How does a small protein grip a site that mixes a strand's exposed backbone, greasy side chains and scattered charges? Backbone needs hydrogen-bond partners, while nonpolar surfaces need a close fit. Here the site belongs to a bacterial thioesterase domain-containing protein, and the binder has 92 residues. Every structure and binding effect described is a computed prediction, not a measurement.

Target sequence: MPTIRVDEGYAEVVIAVRHDFLHAAGAVHGAVYFKALDDAAFFAVNSLVNDVFVLTVSFNIYLTRPISGGEMKATGQVVHRSQRLFIAQSRLLDSDGREIAWGSGTYMRSAIPLSPEVGYE

Starting binder: SSLKLSSFKFNGYLLLNIEYPEGGPPMLINAIGNIDPNDPDYLEALDIIEKQLKELIEKAKKIPSLTEEDKKRVEEFIQRYIDEVKRKKKEQ

Computed backbone of the complex, before any changes:
């Protein structure tokens, strides 16, 4: 279960590496990197959008180091916004603060309404 | 060449993976969202997707460990998805 902190246009997501994140060779799957980076960017964008969920349109991710244990910290920062579109950058760090991935994504408003209690629990 | 190119769905996204299988991380991933074709911003979303796929090719070209043959394999792999996006734009 991740720990999430959100400020205006910024978010941090801290995730402990679990055994079920690892493939048979003992490293975290790339899809887990994507989820961490996308979650941080999503919460950063959604901090600026109070009425609907946002959708990831496309997200490019560059993985620079493997990880097999400890914690991952994803940070997301909105760097551009318009009426319907947002661009956020994100970074993924290991327990030592070393960058293990980074990326940028484009998000758009959806028709799916937020509820007061929707979010990570 | 041991370069692995794959695509699969994850949480409603289509993930494109470019990775070395031996002990290294996946180098590049592009995630494509599932955008409703009836969304009034659908064509703009397709333009964004195409742009980011082209950026992925340019980033792959800058990876020093890739041979020229591997760079061409990556370009051809990503180009198939660019072509699909172009086809979807023509259908609008």
């Amino acid at each position: 279960m991740p720990t999430i902190r959100v400020d205006e246009g910024y978010a941090e997501v801290v995730i402990a590496v679990r055994h079920d994140f690892l493939h048979a060779a003992g490293a975290v799957h790339g899809a887990v990197y994507f989820k961490a980076l996308d979650d941080a960017a999503f919460f950063a964008v959604n901090s600026l959008v109070n009425d609907v969920f946002v959708l990831t349109v496309s997200f490019n991710i560059y993985l620079t180091r493997p990880i097999s244990g400890g914690e991952m910290k994803a940070t997301g920062q909105v760097v551009h916004r318009s009426q319907r579109l947002f661009i956020a950058q994100s970074r993924l760090l290991d327990s030592d603060g070393r960058e293990i991935a980074w990326g940028s994504g484009t998000y758009m408003r959806s028709a799916i309404p937020l509820s007061p209690e929707v979010g990570y629990e | 060449s041991s370069l692995k190119l794959s695509s699969f769905k994850f949480n409603g996204y289509l993930l494109l993976n470019i990775e070395y299988p031996e002990g290294g991380p996946p180098m590049l991933i592009n995630a494509i969202g599932n955008i409703d074709p009836n969304d009034p911003d659908y064509l703009e979303a397709l333009d964004i997707i195409e742009k980011q796929l082209k950026e992925l090719i340019e980033k792959a070209k800058k990876i020093p460990s890739l041979t020229e043959e591997d760079k061409k394999r990556v370009e051809e792999f990503i180009q198939r998805y660019i072509d699909e996006v172009k086809r979807k734009k023509k259908e609008q």

All swaps are made in the binder, on the running best.

## Step 1

Q: Binder Pro25 rests on target Leu63 and Pro66, and Ile29 on target Gly30, Ile61 and Leu63. What does p.Pro25Thr + p.Ile29Arg do?

A: Predicted binding is weaker. Arg29 retains its predecessor's contacts, including backbone pairing with target Ile61, but Thr25 only grazes Leu63. Lost packing or charge in a greasy patch could be responsible.

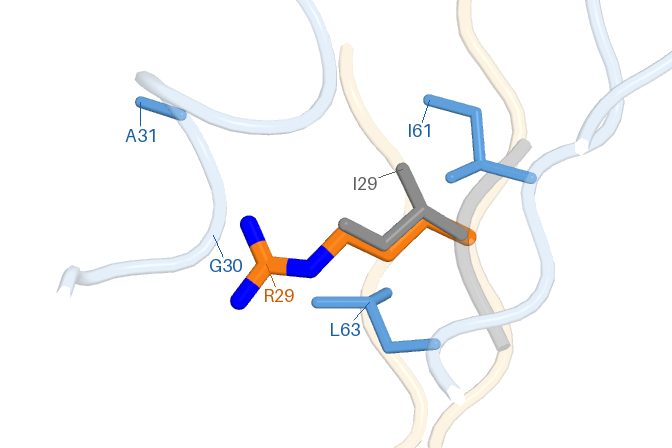
The p.Ile29Arg swap near target Gly30, Ile61 and Leu63, with the old side chain gray, the new orange and target residues blue. These views use one predicted model apiece and draw its polar contacts as dashes; the text goes by what most predictions agree on, which may be fewer bonds.

## Step 2

Q: Ile49, in the binder's helix, touches target Val57. How does p.Ile49Met fare?

A: Computed binding goes down, and no reliable pose emerges. The longer, more flexible methionine may fit this spot less well.

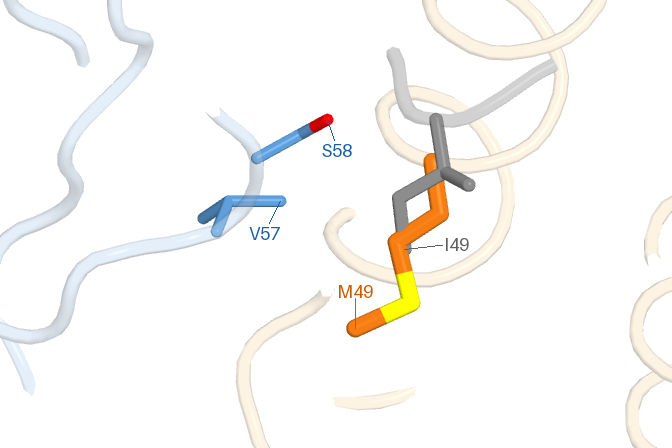
The p.Ile49Met swap near target Val57 and Ser58.

## Step 3

Q: Binder Leu15 lies against target Ala31 and Phe34, while Asp39 brushes target Met108. What follows from p.Leu15Glu + p.Asp39Glu?

A: Predicted binding is far weaker, and the binder's placement is uncertain. Burying a carboxylate against a nonpolar surface is costly, so Glu15 is the likelier cause, though neither swap is tested alone.

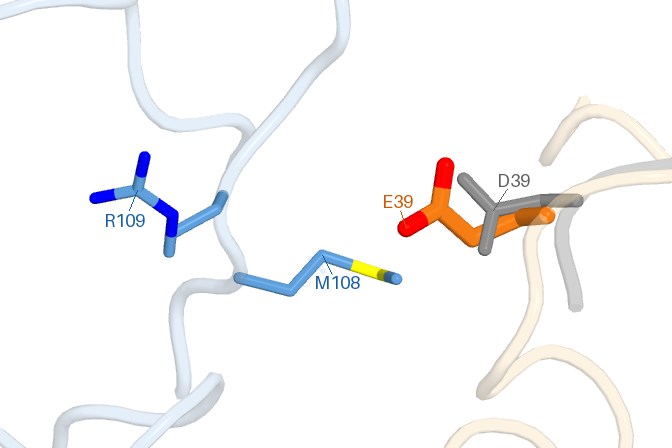
The p.Asp39Glu swap near target Met108 and Arg109, overlaid on the earlier pose.

## Step 4

Q: Binder Ile48 contacts target Val57, Leu85 and Thr106. What happens with p.Ile48Val?

A: Computed binding goes up, making this the running best. Val48 still meets Val57 and Thr106 but no longer Leu85. The contacts do not explain the gain; perhaps a smaller side chain lets the helix settle better.

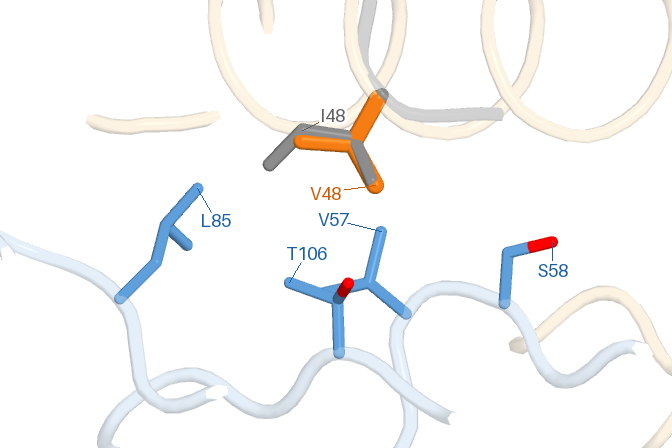
The p.Ile48Val swap near target Val57, Leu85 and Thr106.

## Step 5

Q: Binder Tyr13 leans on target Phe34 and Thr56 and hydrogen-bonds to Asp38 and Thr56. Binder Leu15 covers target Ala31 and Phe34. What about p.Tyr13Asn + p.Leu15Phe?

A: Computed binding drops sharply, leaving no dependable pose. Asparagine removes an aromatic surface, and phenylalanine may crowd the space leucine fills. Either could spoil the fit around Phe34.

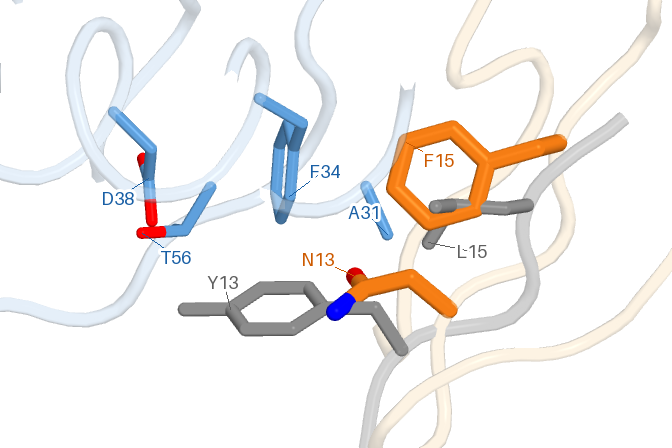
The p.Tyr13Asn + p.Leu15Phe swaps near target Ala31, Phe34, Asp38 and Thr56.

## Step 6

Q: Binder Pro25 now touches target Arg65 and Pro66. Binder Ala31 touches target Phe34 and pairs its backbone with Phe59. What does p.Pro25Val + p.Ala31Asn bring?

A: Predicted binding is much weaker, and the complex cannot be modelled confidently. A larger polar group may sit poorly against Phe34, though losing proline's rigidity could also matter.

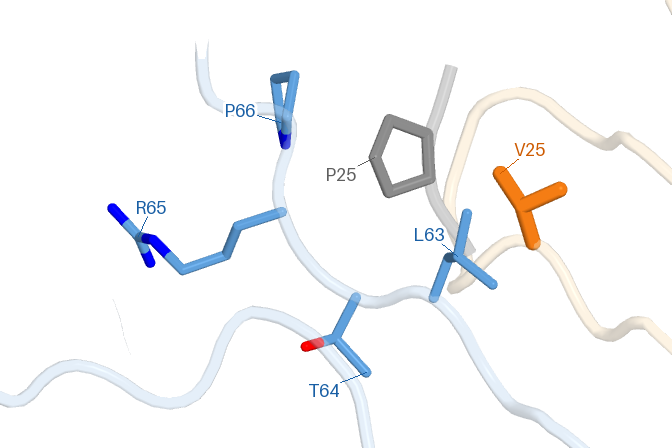
The p.Pro25Val swap near target Leu63, Arg65 and Pro66, overlaid on the earlier pose.

## Step 7

Q: Binder Ala31 adjoins target Phe34, while Glu44 touches target Leu85 and forms a salt bridge with Arg84. How does p.Ala31Glu + p.Glu44Leu compare?

A: Computed binding goes down. Glu31 keeps the backbone pairing but approaches the like charge of target Asp38, and binder Tyr13 loses target Phe34. Leu44 keeps Leu85 but cannot form the salt bridge. Both swaps plausibly worsen the electrostatics.

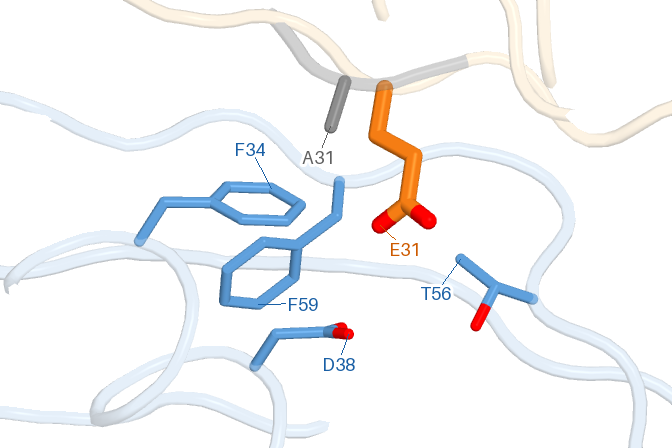
The p.Ala31Glu swap near target Phe34, Asp38, Thr56 and Phe59.

## Step 8

Q: Binder Gln52 hydrogen-bonds to target Ser58 and the backbone of Phe59 and Ser104. Binder Lys59 rests on target Tyr62. What comes of p.Gln52His + p.Lys59Glu?

A: Predicted binding is stronger, and both swaps join the running best. His52 hydrogen-bonds to target Ser58 and Thr106 and lies against Asn60, while Glu59 still touches Tyr62. A flat, polar ring may suit this surface, but the credit cannot be divided.

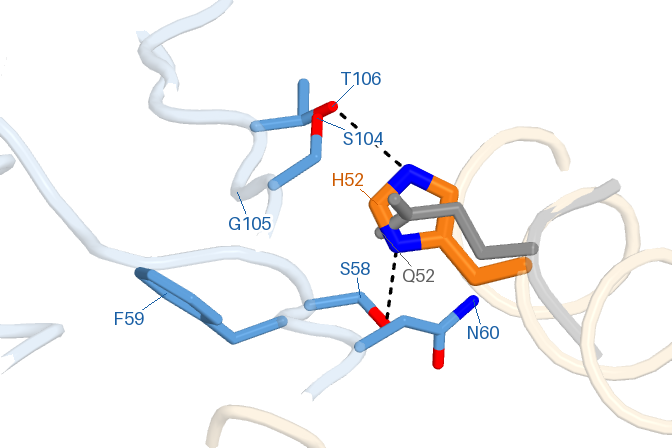
The p.Gln52His swap near target Ser58, Asn60 and Thr106.

## Step 9

Q: Binder Asp41 touches target Met108 and forms a salt bridge with Arg84. What is the effect of p.Asp41Glu?

A: Computed binding is essentially unchanged, so Asp41 stays. Glu41 makes the same contacts, suggesting that this loop tolerates either length of acid.

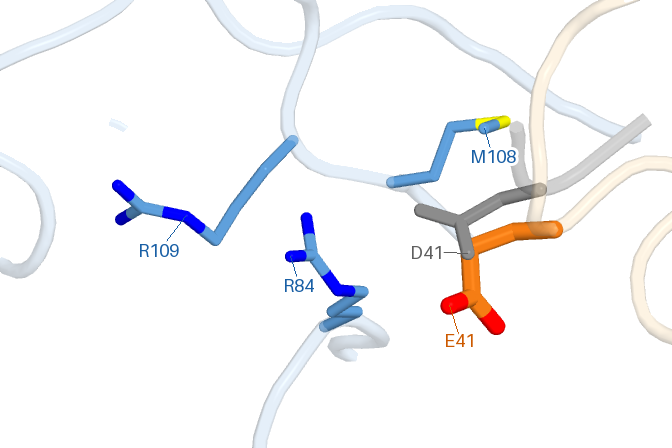
The p.Asp41Glu swap near target Arg84 and Met108.

## Step 10

Q: Binder Ile29 nestles among target Gly30, Ile61 and Leu63, and binder Ala31 meets target Phe34. Where does p.Ile29Ser + p.Ala31Asp lead?

A: Predicted binding is far weaker, with no trustworthy pose. Serine probably leaves a greasy hollow unfilled, while aspartate brings charge beside Phe34. Every larger, polar replacement for Ala31 has accompanied a loss, though always alongside another swap.

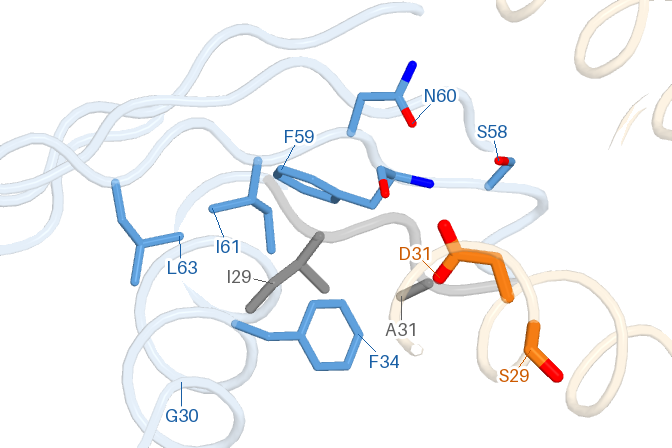
The p.Ile29Ser + p.Ala31Asp swaps near target Gly30, Phe34, Ile61 and Leu63, overlaid on the earlier pose.

## Step 11

Q: Binder Tyr13 contacts target Phe34 and hydrogen-bonds to Asp38 and Thr56, whereas binder Asn17 has no lasting target contact. What does p.Tyr13Phe + p.Asn17Ile do?

A: Computed binding goes up, and the pair is carried forward. Phe13 keeps the packing on Phe34 and Thr56 without the hydrogen bonds, so the hydroxyl seems dispensable. Ile17 also makes no steady contact, but might stabilize the binder's strand. The contacts leave the gain unexplained.

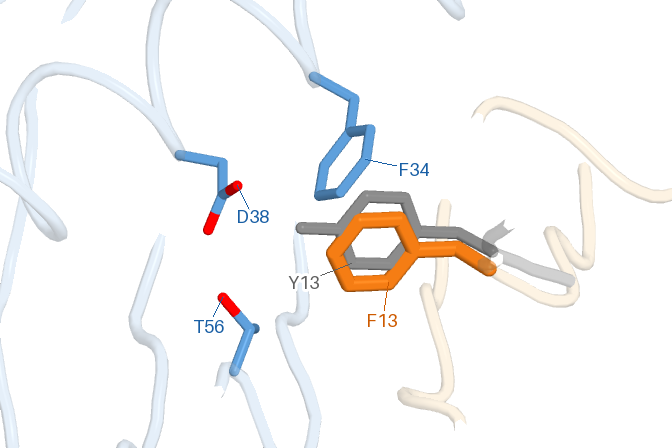
The p.Tyr13Phe swap near target Phe34, Asp38 and Thr56.

## Step 12

Q: Binder Asn11 skims target Lys35, and binder Leu28 lies on target Tyr62. How does p.Asn11Asp + p.Leu28Ser turn out?

A: Predicted binding is stronger, giving a new running best. Asp11 forms a salt bridge with Lys35, and Ser28 still touches Tyr62. The charge pair is a plausible reason, although the smaller serine may contribute.

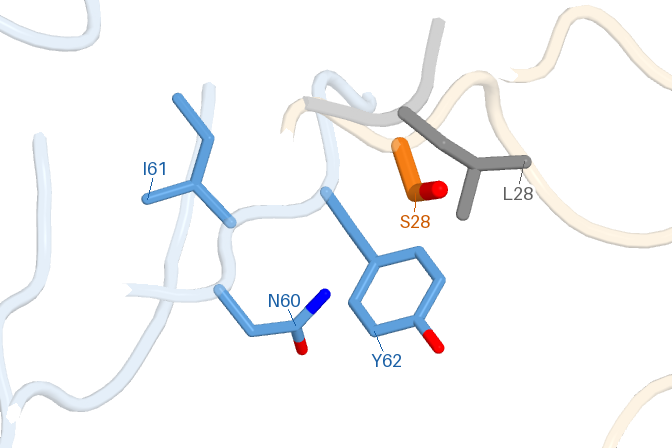
The p.Leu28Ser swap near target Asn60, Ile61 and Tyr62.

## Step 13

Q: Binder Phe8 only brushes target Ala31, and Ile32 grazes target Val57 and Ser58. What follows from p.Phe8Leu + p.Ile32Val?

A: Computed binding goes down. Leu8 lightly touches target His29, and Val32 target Val57. Elsewhere, binder Leu15 loses target Ala31, and binder Glu59 loses a hydrogen bond to target Tyr62. The larger originals may support the binder's shape.

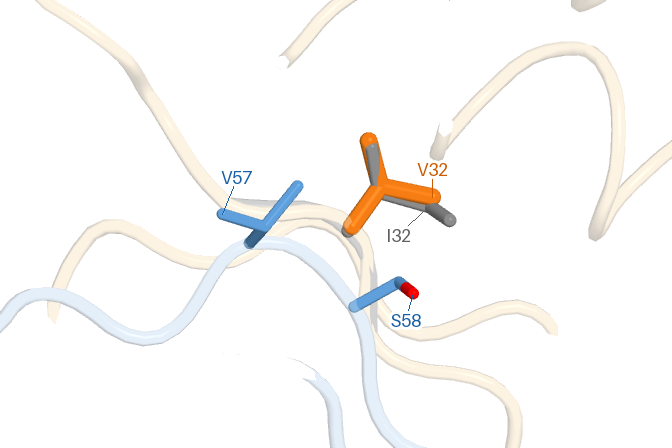
The p.Ile32Val swap near target Val57 and Ser58.

## Step 14

Q: Binder Asp11 pairs with target Lys35, and binder Pro26 sits on target Tyr62 and Thr64. What happens with p.Asp11Lys + p.Pro26Val?

A: Predicted binding is weaker. Lys11 still touches Lys35, but like charges replace the salt bridge. Val26 shifts to target Leu63 and Arg65, gaining a backbone hydrogen bond to Leu63. The charge reversal may outweigh that bond, or the loop shift may itself be costly.

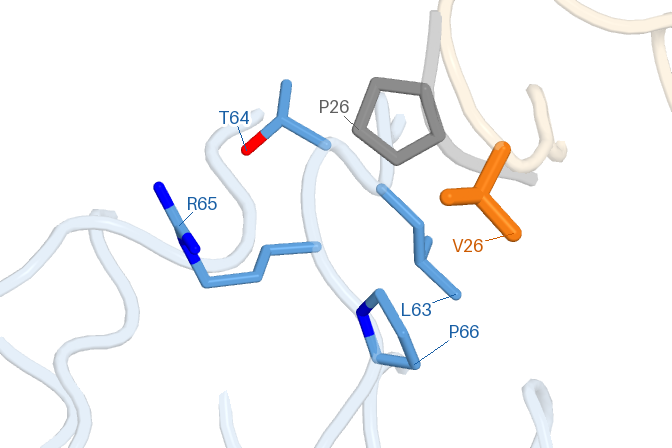
The p.Pro26Val swap near target Leu63, Thr64 and Arg65, with the old binder overlaid on the new pose.

## Step 15

Q: Binder Ser28 touches target Tyr62. Binder His52 hydrogen-bonds to target Ser58 and covers Phe59 and Asn60. How does p.Ser28Thr + p.His52Lys fare?

A: Computed binding falls. Thr28 keeps Tyr62, but Lys52 makes only glancing contact with Ser58 and Asn60. Losing the ring's packing and hydrogen bond is the likelier explanation.

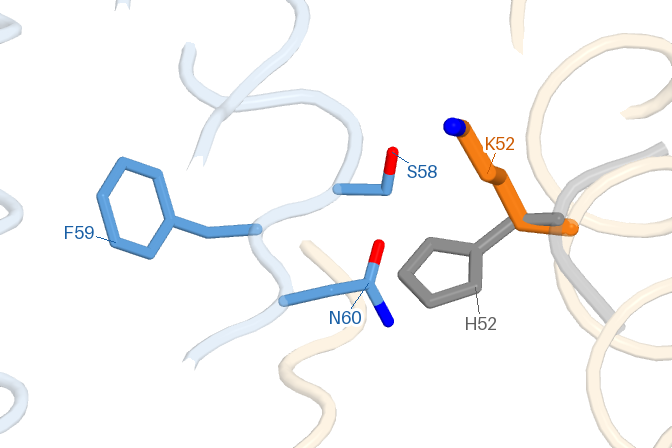
The p.His52Lys swap near target Ser58, Phe59 and Asn60.

## Step 16

Q: Binder Ile35 rests on target Met108, and binder Ala45 on target Val57. What does p.Ile35Leu + p.Ala45Leu bring?

A: Predicted binding is much weaker. Leu45 reaches both Val57 and Met108, while Leu35 has no stable target contact. The added bulk at 45 may displace its neighbour and disturb the fit.

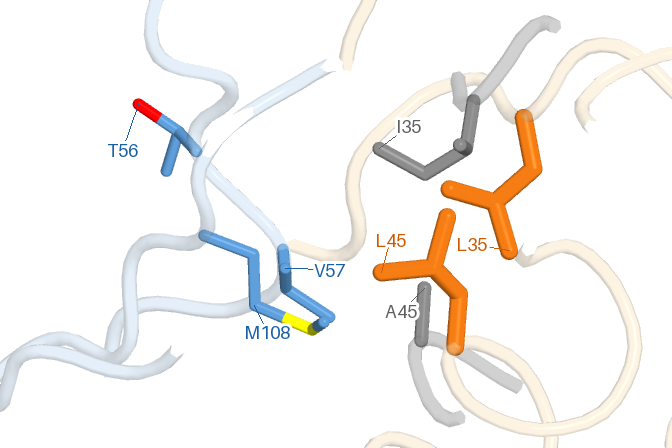
The p.Ile35Leu + p.Ala45Leu swaps near target Thr56, Val57 and Met108.

## What the target wants

The best design overall comes from step 12 and carries p.Asn11Asp + p.Tyr13Phe + p.Asn17Ile + p.Leu28Ser + p.Ile48Val + p.Gln52His + p.Lys59Glu. Its predicted binding is far stronger than the starting binder's, and its interface is modelled with confidence.

Final binder: SSLKLSSFKFDGFLLLIIEYPEGGPPMSINAIGNIDPNDPDYLEALDVIEKHLKELIEEAKKIPSLTEEDKKRVEEFIQRYIDEVKRKKKEQ

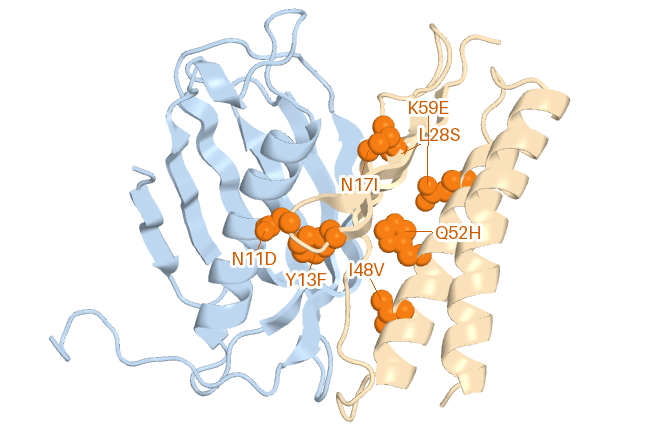
The final complex, with the target pale blue, the binder pale orange and side chains that differ from the start as orange spheres.

The predictions favor a binder that extends the target's sheet, with binder residues 27, 29, 31 and 33 pairing their backbones with target Leu63, Ile61, Phe59 and Val57. Around target Phe34, they favor nonpolar binder residues: Phe10, Phe13, Leu15 and a small Ala31, with Ile29 nearby. Against target Val57, they favor the binder's compact Ala45 and Val48 beside Ile49.

The preferred polar contacts place binder His52 on target Ser58, Glu59 on target Tyr62, Asp11 opposite target Lys35, and acids at 41 and 44 facing target Arg84.

Although most swaps come in pairs, the predictions argue against charge at binder positions 15, 29 and 31, lysine at 11 or 52, extra bulk at 45, methionine at 49, and replacing the prolines at 25 and 26.